How could a small protein grip a surface where greasy side chains lay among charged ones? That was the problem posed by YPL225W from Candida, whose binding site mixed aromatic and aliphatic groups with glutamates and lysines. All structures and outcomes here were computer predictions, with binding judged by a model's score for the interface.

The target sequence: MSQPPIDGENADNLEEIEMQFAVKAVQQAETYWSLLEKVPGSKLKLTKHDDQIFEQLLEDFPEFKEKSKAEVIDENEIKSPQGKTKWREFCEKFKDIEDYNFGTLLRLKASDEYGQDTTMFAVRIQFYAIEIARNKYGLNDWICKSEQSN

The starting binder, a three-helix miniprotein: MISSSSFGSFGDPNFIRAVMKLLRKFIKDWAEFFEKNGAPLILVEFRKEMEKIGISKKEFKRFLKRILKER

A model of the two together, with the target as the first chain:
Amino acid sequence: MSQPPIDGENADNLEEIEMQFAVKAVQQAETYWSLLEKVPGSKLKLTKHDDQIFEQLLEDFPEFKEKSKAEVIDENEIKSPQGKTKWREFCEKFKDIEDYNFGTLLRLKASDEYGQDTTMFAVRIQFYAIEIARNKYGLNDWICKSEQSN
Amino acid sequence: MISSSSFGSFGDPNFIRAVMKLLRKFIKDWAEFFEKNGAPLILVEFRKEMEKIGISKKEFKRFLKRILKER
């Protein structure tokens, strides 16, 4: 049975594409969560460039020098006109990082698990910047189960 | 009974549907910015995936407009 070429089925195909993107984002979040469960976030490296990303984050967004700014993300601030411009400019500085512009899931609070009311979509490099900060500040260490057992 | 903490979020069909809604919200929130200021890089990647399955640039723009107008 051949693939239909066009219009009537484009809406159905687009929904399937959205689902595929959602599944990929969830799989990435699951993988990251599994790593945080096995290794304390403060000991975890997310990229080869973690220090560069963190230094640039603090330069472009000095408010992230405060641990509380990394702990709780204000989604409305990110989506403001100024926020969109600043984050786009930040992300463009790292366009050489593989997959920097992929969609990924970001928890709004470091103290929450992933869930429908605790999560936003973000650009991968934005996710790296925030999660690297959270990890360096120890904000994700509570997730690690190995510190609890043996 | 692995609590929702084990596989609840990640394997739950309700969470997948929620993430689909988050994706649409993200596209909607950024669509106006795209049209005025150039496309954000996250939609460049979404565009690439659509190309792999044969969705044209014109169809992608129609998709964005539909998401923006959806109520």

Each design added mutations to the template, the best binder up to that point.

We began with E49D, in the binder's second helix, where the glutamate lay against target F21 and formed a salt bridge with target K24. The predicted effect was neutral. The shorter aspartate still touched K24 but lost the bridge and the ring contact. The pose shifted, adding contacts elsewhere that may have compensated, and the template stayed.

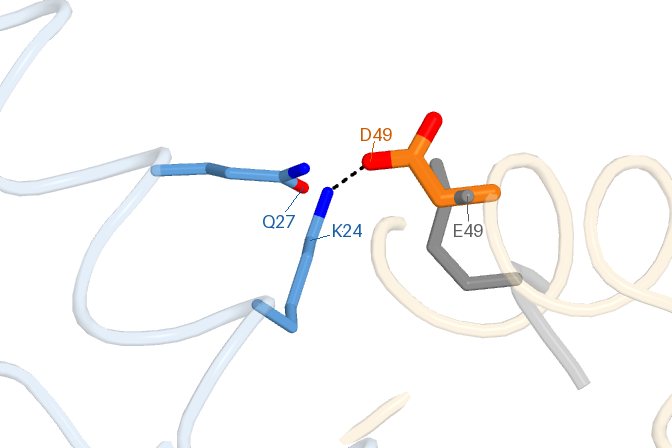
E49D near target K24 and Q27, with the old side chain gray, the new one orange and target residues blue. In every panel, a dashed line is a polar contact in that particular model; a bond that most other predictions lack is treated as absent in the text.

Next came S9E/V19I/D29R/F33Y. Loop residue S9 grazed target Y114. In the first helix, V19 nestled among target A22, V26, L105 and F121, D29 paired with target K79, and F33 met target K84 and R88. The design underperformed in silico, with no reliable pose. Crowding at 19, or an arginine facing lysines, could have been responsible.

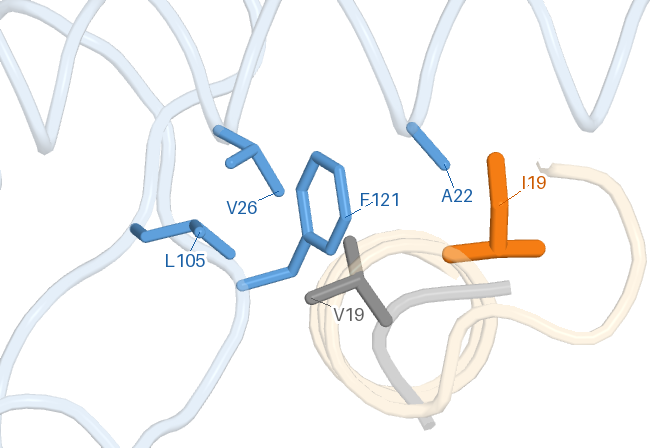
V19I among target A22, V26, L105 and F121.

E59D shortened a third-helix residue that had no lasting target contact. The score was essentially unchanged. The aspartate only brushed target L14 and I17, probably too lightly to matter, and was not kept.

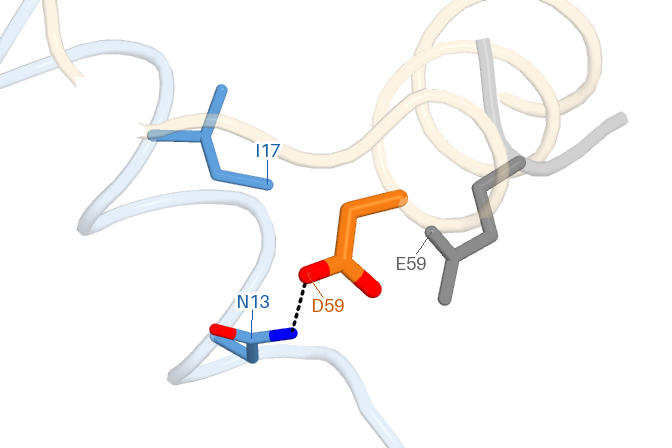
E59D beside target N13 and I17.

I16V/V19P altered two first-helix residues, I16 resting on target V23 and V26, and V19 in its hydrophobic niche. This was predicted to diminish binding, and no dependable pose emerged. Proline lacks the amide hydrogen that a helix needs, making it the likelier culprit, though it was not tested alone.

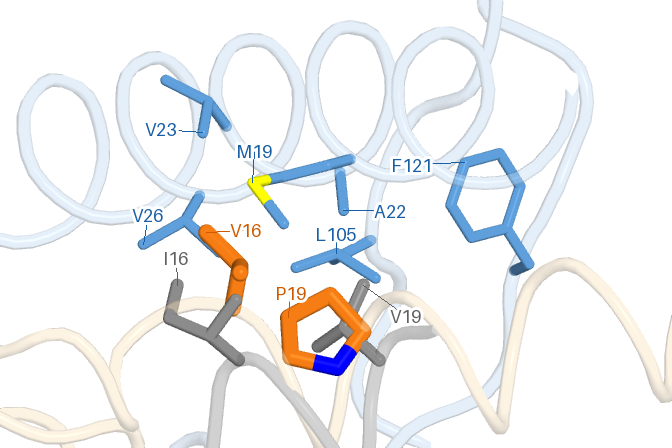
I16V/V19P with target M19, A22, V23, V26, L105 and F121.

In L22I/F26L/F46Y/I53L, the binder's L22 had touched target T119, F26 target F121, and F46 target F21, while I53 had no regular partner. The design was inferior by the score and could not be placed with confidence. Conservative as they looked, these mutations may together have spoiled the fit around the target's two rings.

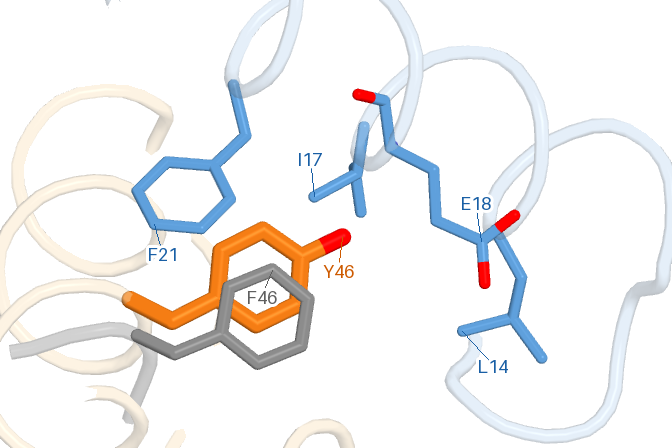
F46Y near target L14, I17, E18 and F21.

I42H replaced a second-helix isoleucine that leaned on target V123. Predicted binding held about level. The histidine just reached target N101 and the pose moved, suggesting that the original contact was dispensable. The starting binder remained the template.

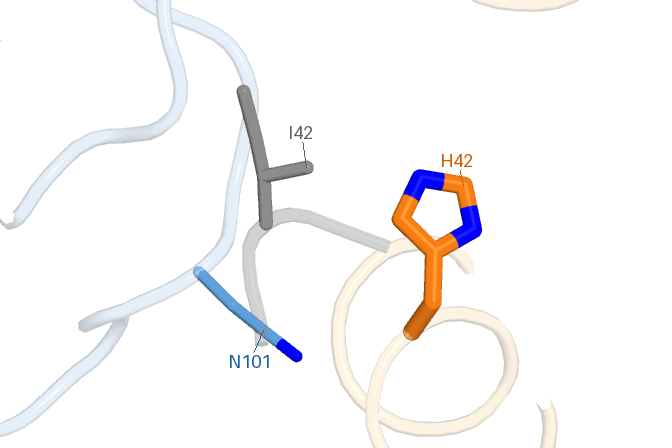
I42H beside target N101.

F7L/V19T/E59Q/R62N changed three residues without steady contacts, plus V19 in its niche. It outperformed the template in silico and took its place. Threonine, close to valine in shape, kept all four neighbors, while Q59 and N62 skimmed target I17 and E9. Binder F15, M20 and F26 gained contacts, perhaps reflecting closer seating of the first helix, but no single mutation could be credited.

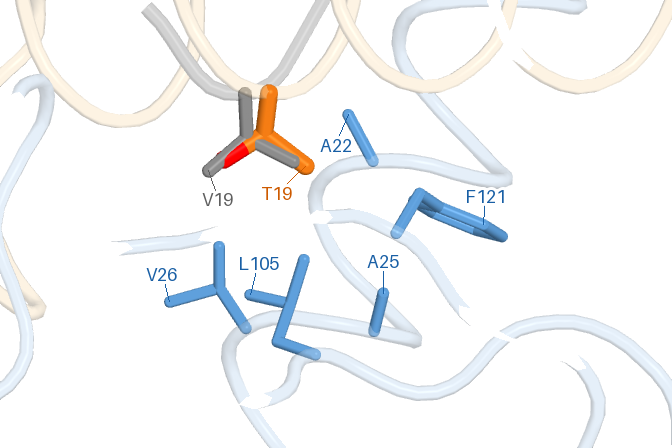
V19T among target A22, A25, V26, L105 and F121.

On that background came S5N/E45L/I53M/Q59D. Binder S5 had grazed target E113 and Q59 target I17, while E45 and I53, in the second helix, touched target Y100 and Q20. The predicted effect was positive, and all four were carried forward. N5 had no lasting partner, L45 brushed target N101 and V123, and D59 met target I6 and D7, despite sharing the latter's charge. Flexible M53 spread across target Q20, F21 and K24. That wider coverage, and new hydrogen bonds from the binder's backbone to target N101, may have helped.

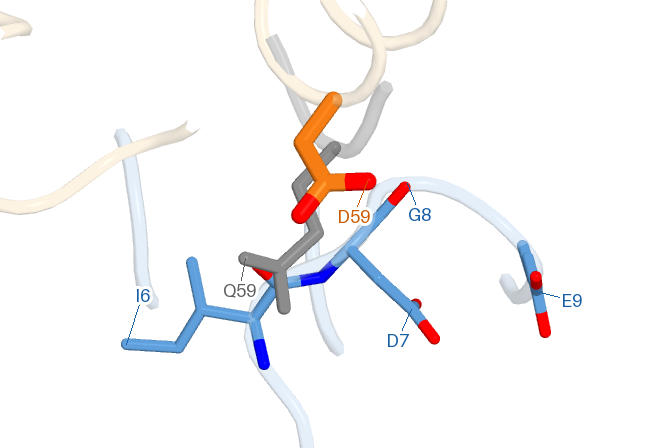
Q59D near target I6, D7, G8 and E9.

M20L/F34R addressed the first helix, where M20 lay along target E15, E18, M19 and A22, and F34 against target R88. It proved inferior by the score. Leucine lost E15, and the new arginine found no stable contact. Replacing a ring beside R88 with a like charge was a plausible cost.

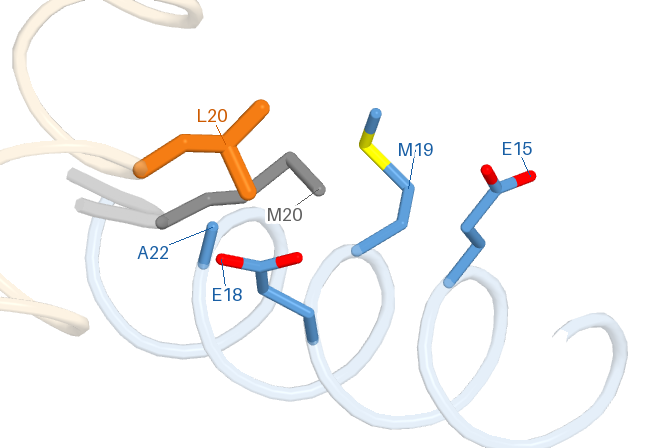
M20L with target E15, E18, M19 and A22.

S3E/R24F replaced two polar partners of target glutamates: S3 was hydrogen-bonded to E113, and R24 salt-bridged to E18. The design underperformed badly in silico, leaving no trustworthy pose. Putting an acid near one glutamate while taking the countercharge from another probably hurt.

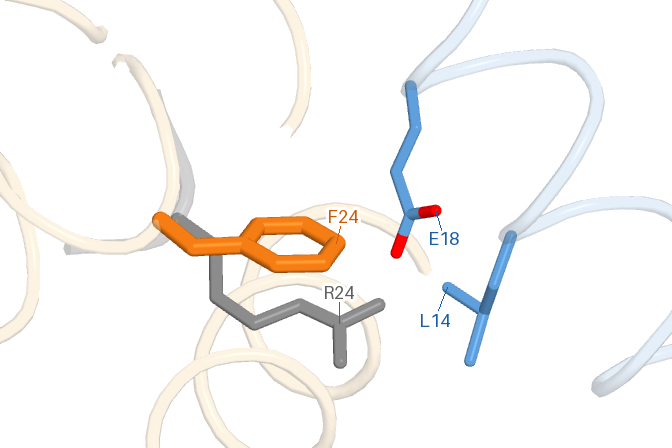
R24F near target L14 and E18.

For V44T/I67K, second-helix V44 had touched target Y100 and bonded through its backbone to target N101, while third-helix I67 skimmed target L14 and E18. The predicted effect was negative. K67 gained a salt bridge to E18, but T44 only grazed N101, and binder F46 lost its backbone bond there too. The new ion pair apparently could not offset the losses.

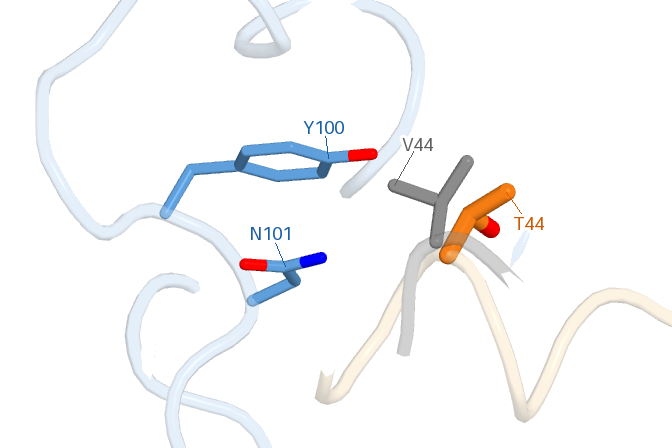
V44T beside target Y100 and N101.

D29S/E49Q removed two acids. In this template, D29 made a backbone hydrogen bond to target K84, and E49 touched target F21 and F102 while bonding to the backbone of target G103. The pair was predicted to boost binding and was adopted. Both replacements preserved those contacts, and binder K48 gained a bond to the backbone of target K95. Unlike the earlier aspartate, glutamine retained glutamate's reach, and it may have been cheaper to bury beside rings, although S29 could equally have contributed.

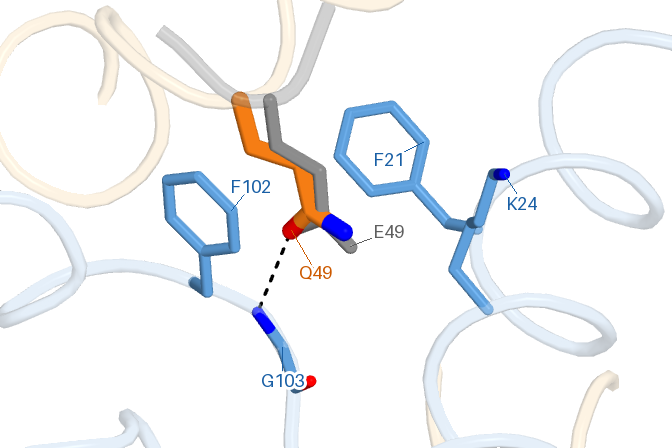
E49Q with target F21, K24, F102 and G103.

L23F enlarged a first-helix leucine that sat against target E18, F21 and F121. It was superior by the score and became the template. Phenylalanine kept the same partners, probably filling the space by the two target rings more fully. Contacts elsewhere rearranged, but this lone mutation could take the credit.

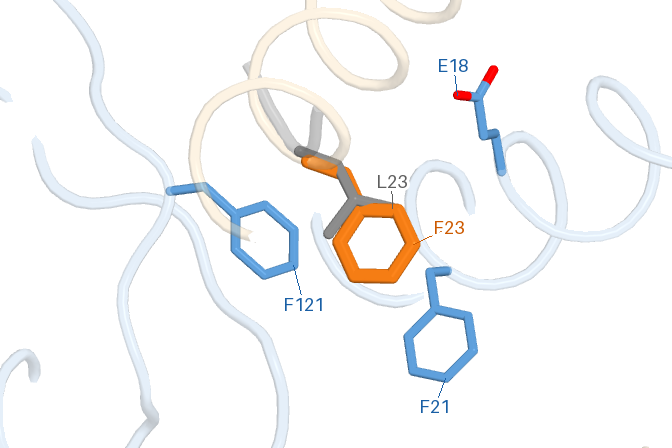
L23F among target E18, F21 and F121.

S9N/F23D/F33M/F63L changed the serine near target Y114 and three phenylalanines: F23 in that aromatic site, F33 on target P81, K84 and T85, and third-helix F63 on target L14, I17 and E18. The predicted effect was strongly negative, with no credible pose. An aspartate among rings and next to E18 was the chief suspect, though two other aromatics vanished with it.

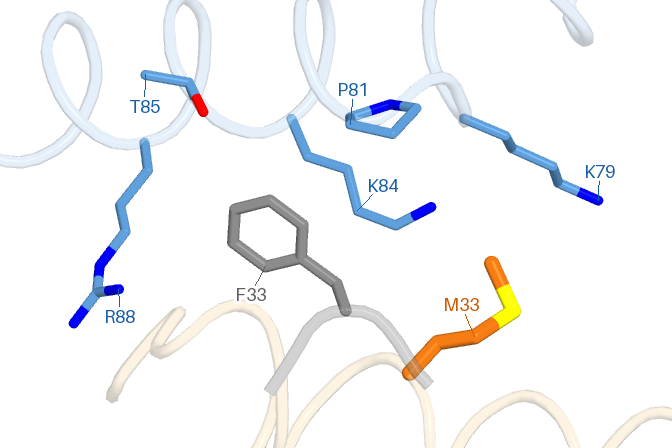
F33M near target K79, P81, K84, T85 and R88.

I16T/R24I revisited the isoleucine on target V23 and V26 and the arginine paired with target E18. It was predicted to diminish binding. Threonine made only glancing contacts, and I24 touched E18 without balancing its charge. Either loss could have explained the result.

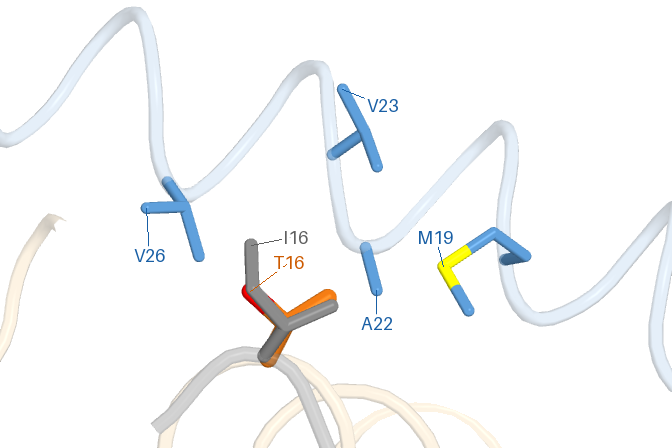
I16T with target M19, A22, V23 and V26.

In L7R/F10Y/L22E/F60M, loop residues L7 and F10 had both rested on target W33, with F10 also meeting target V26, A29, E30 and Y114. Binder L22 touched target T119, and F60 target I17 and F21. The design was far inferior by the score. Both W33 contacts disappeared, M60 lost I17, and E22 sat close to target E75. Reduced hydrophobic contact and charge repulsion probably combined.

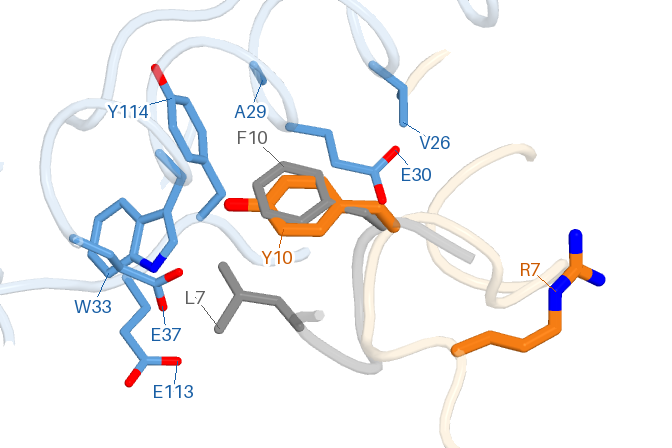
L7R/F10Y near target V26, A29, E30, W33, E37, E113 and Y114.

The best design overall was therefore the template established by L23F, far superior to the start by the score and with a confidently predicted interface.

Its sequence: MISSNSLGSFGDPNFIRATMKLFRKFIKSWAEFFEKNGAPLILVLFRKQMEKMGISKKDFKNFLKRILKER

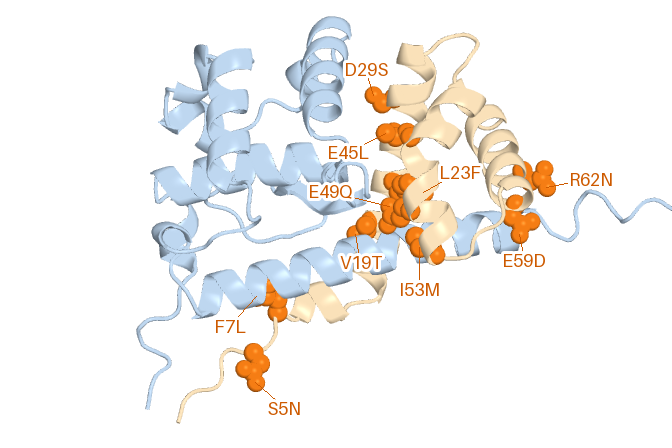
The final complex, with the target pale blue, the binder pale orange and side chains differing from the start as orange spheres.

What, then, did this target want? The predictions favored a broad hydrophobic face, centered on binder F23, F26 and F46 around target F21 and F121. Binder L7 and F10 covered target W33, I16 and a compact residue at 19 covered target V26, and M53, F60 and F63 extended the face across target F21, I17 and L14. Around it, they favored arginine at 24 opposite target E18, a long neutral hydrogen-bonding side chain at 49, and serine at 29.

They disfavored designs with proline in the first helix, acids at 3, 22 or 23 near target glutamates, arginine at 29 or 34 near target bases, or weakened hydrophobic contacts. Most of these preferences were inferred from grouped mutations, and the clearest single predicted gain came from an aromatic ring at position 23.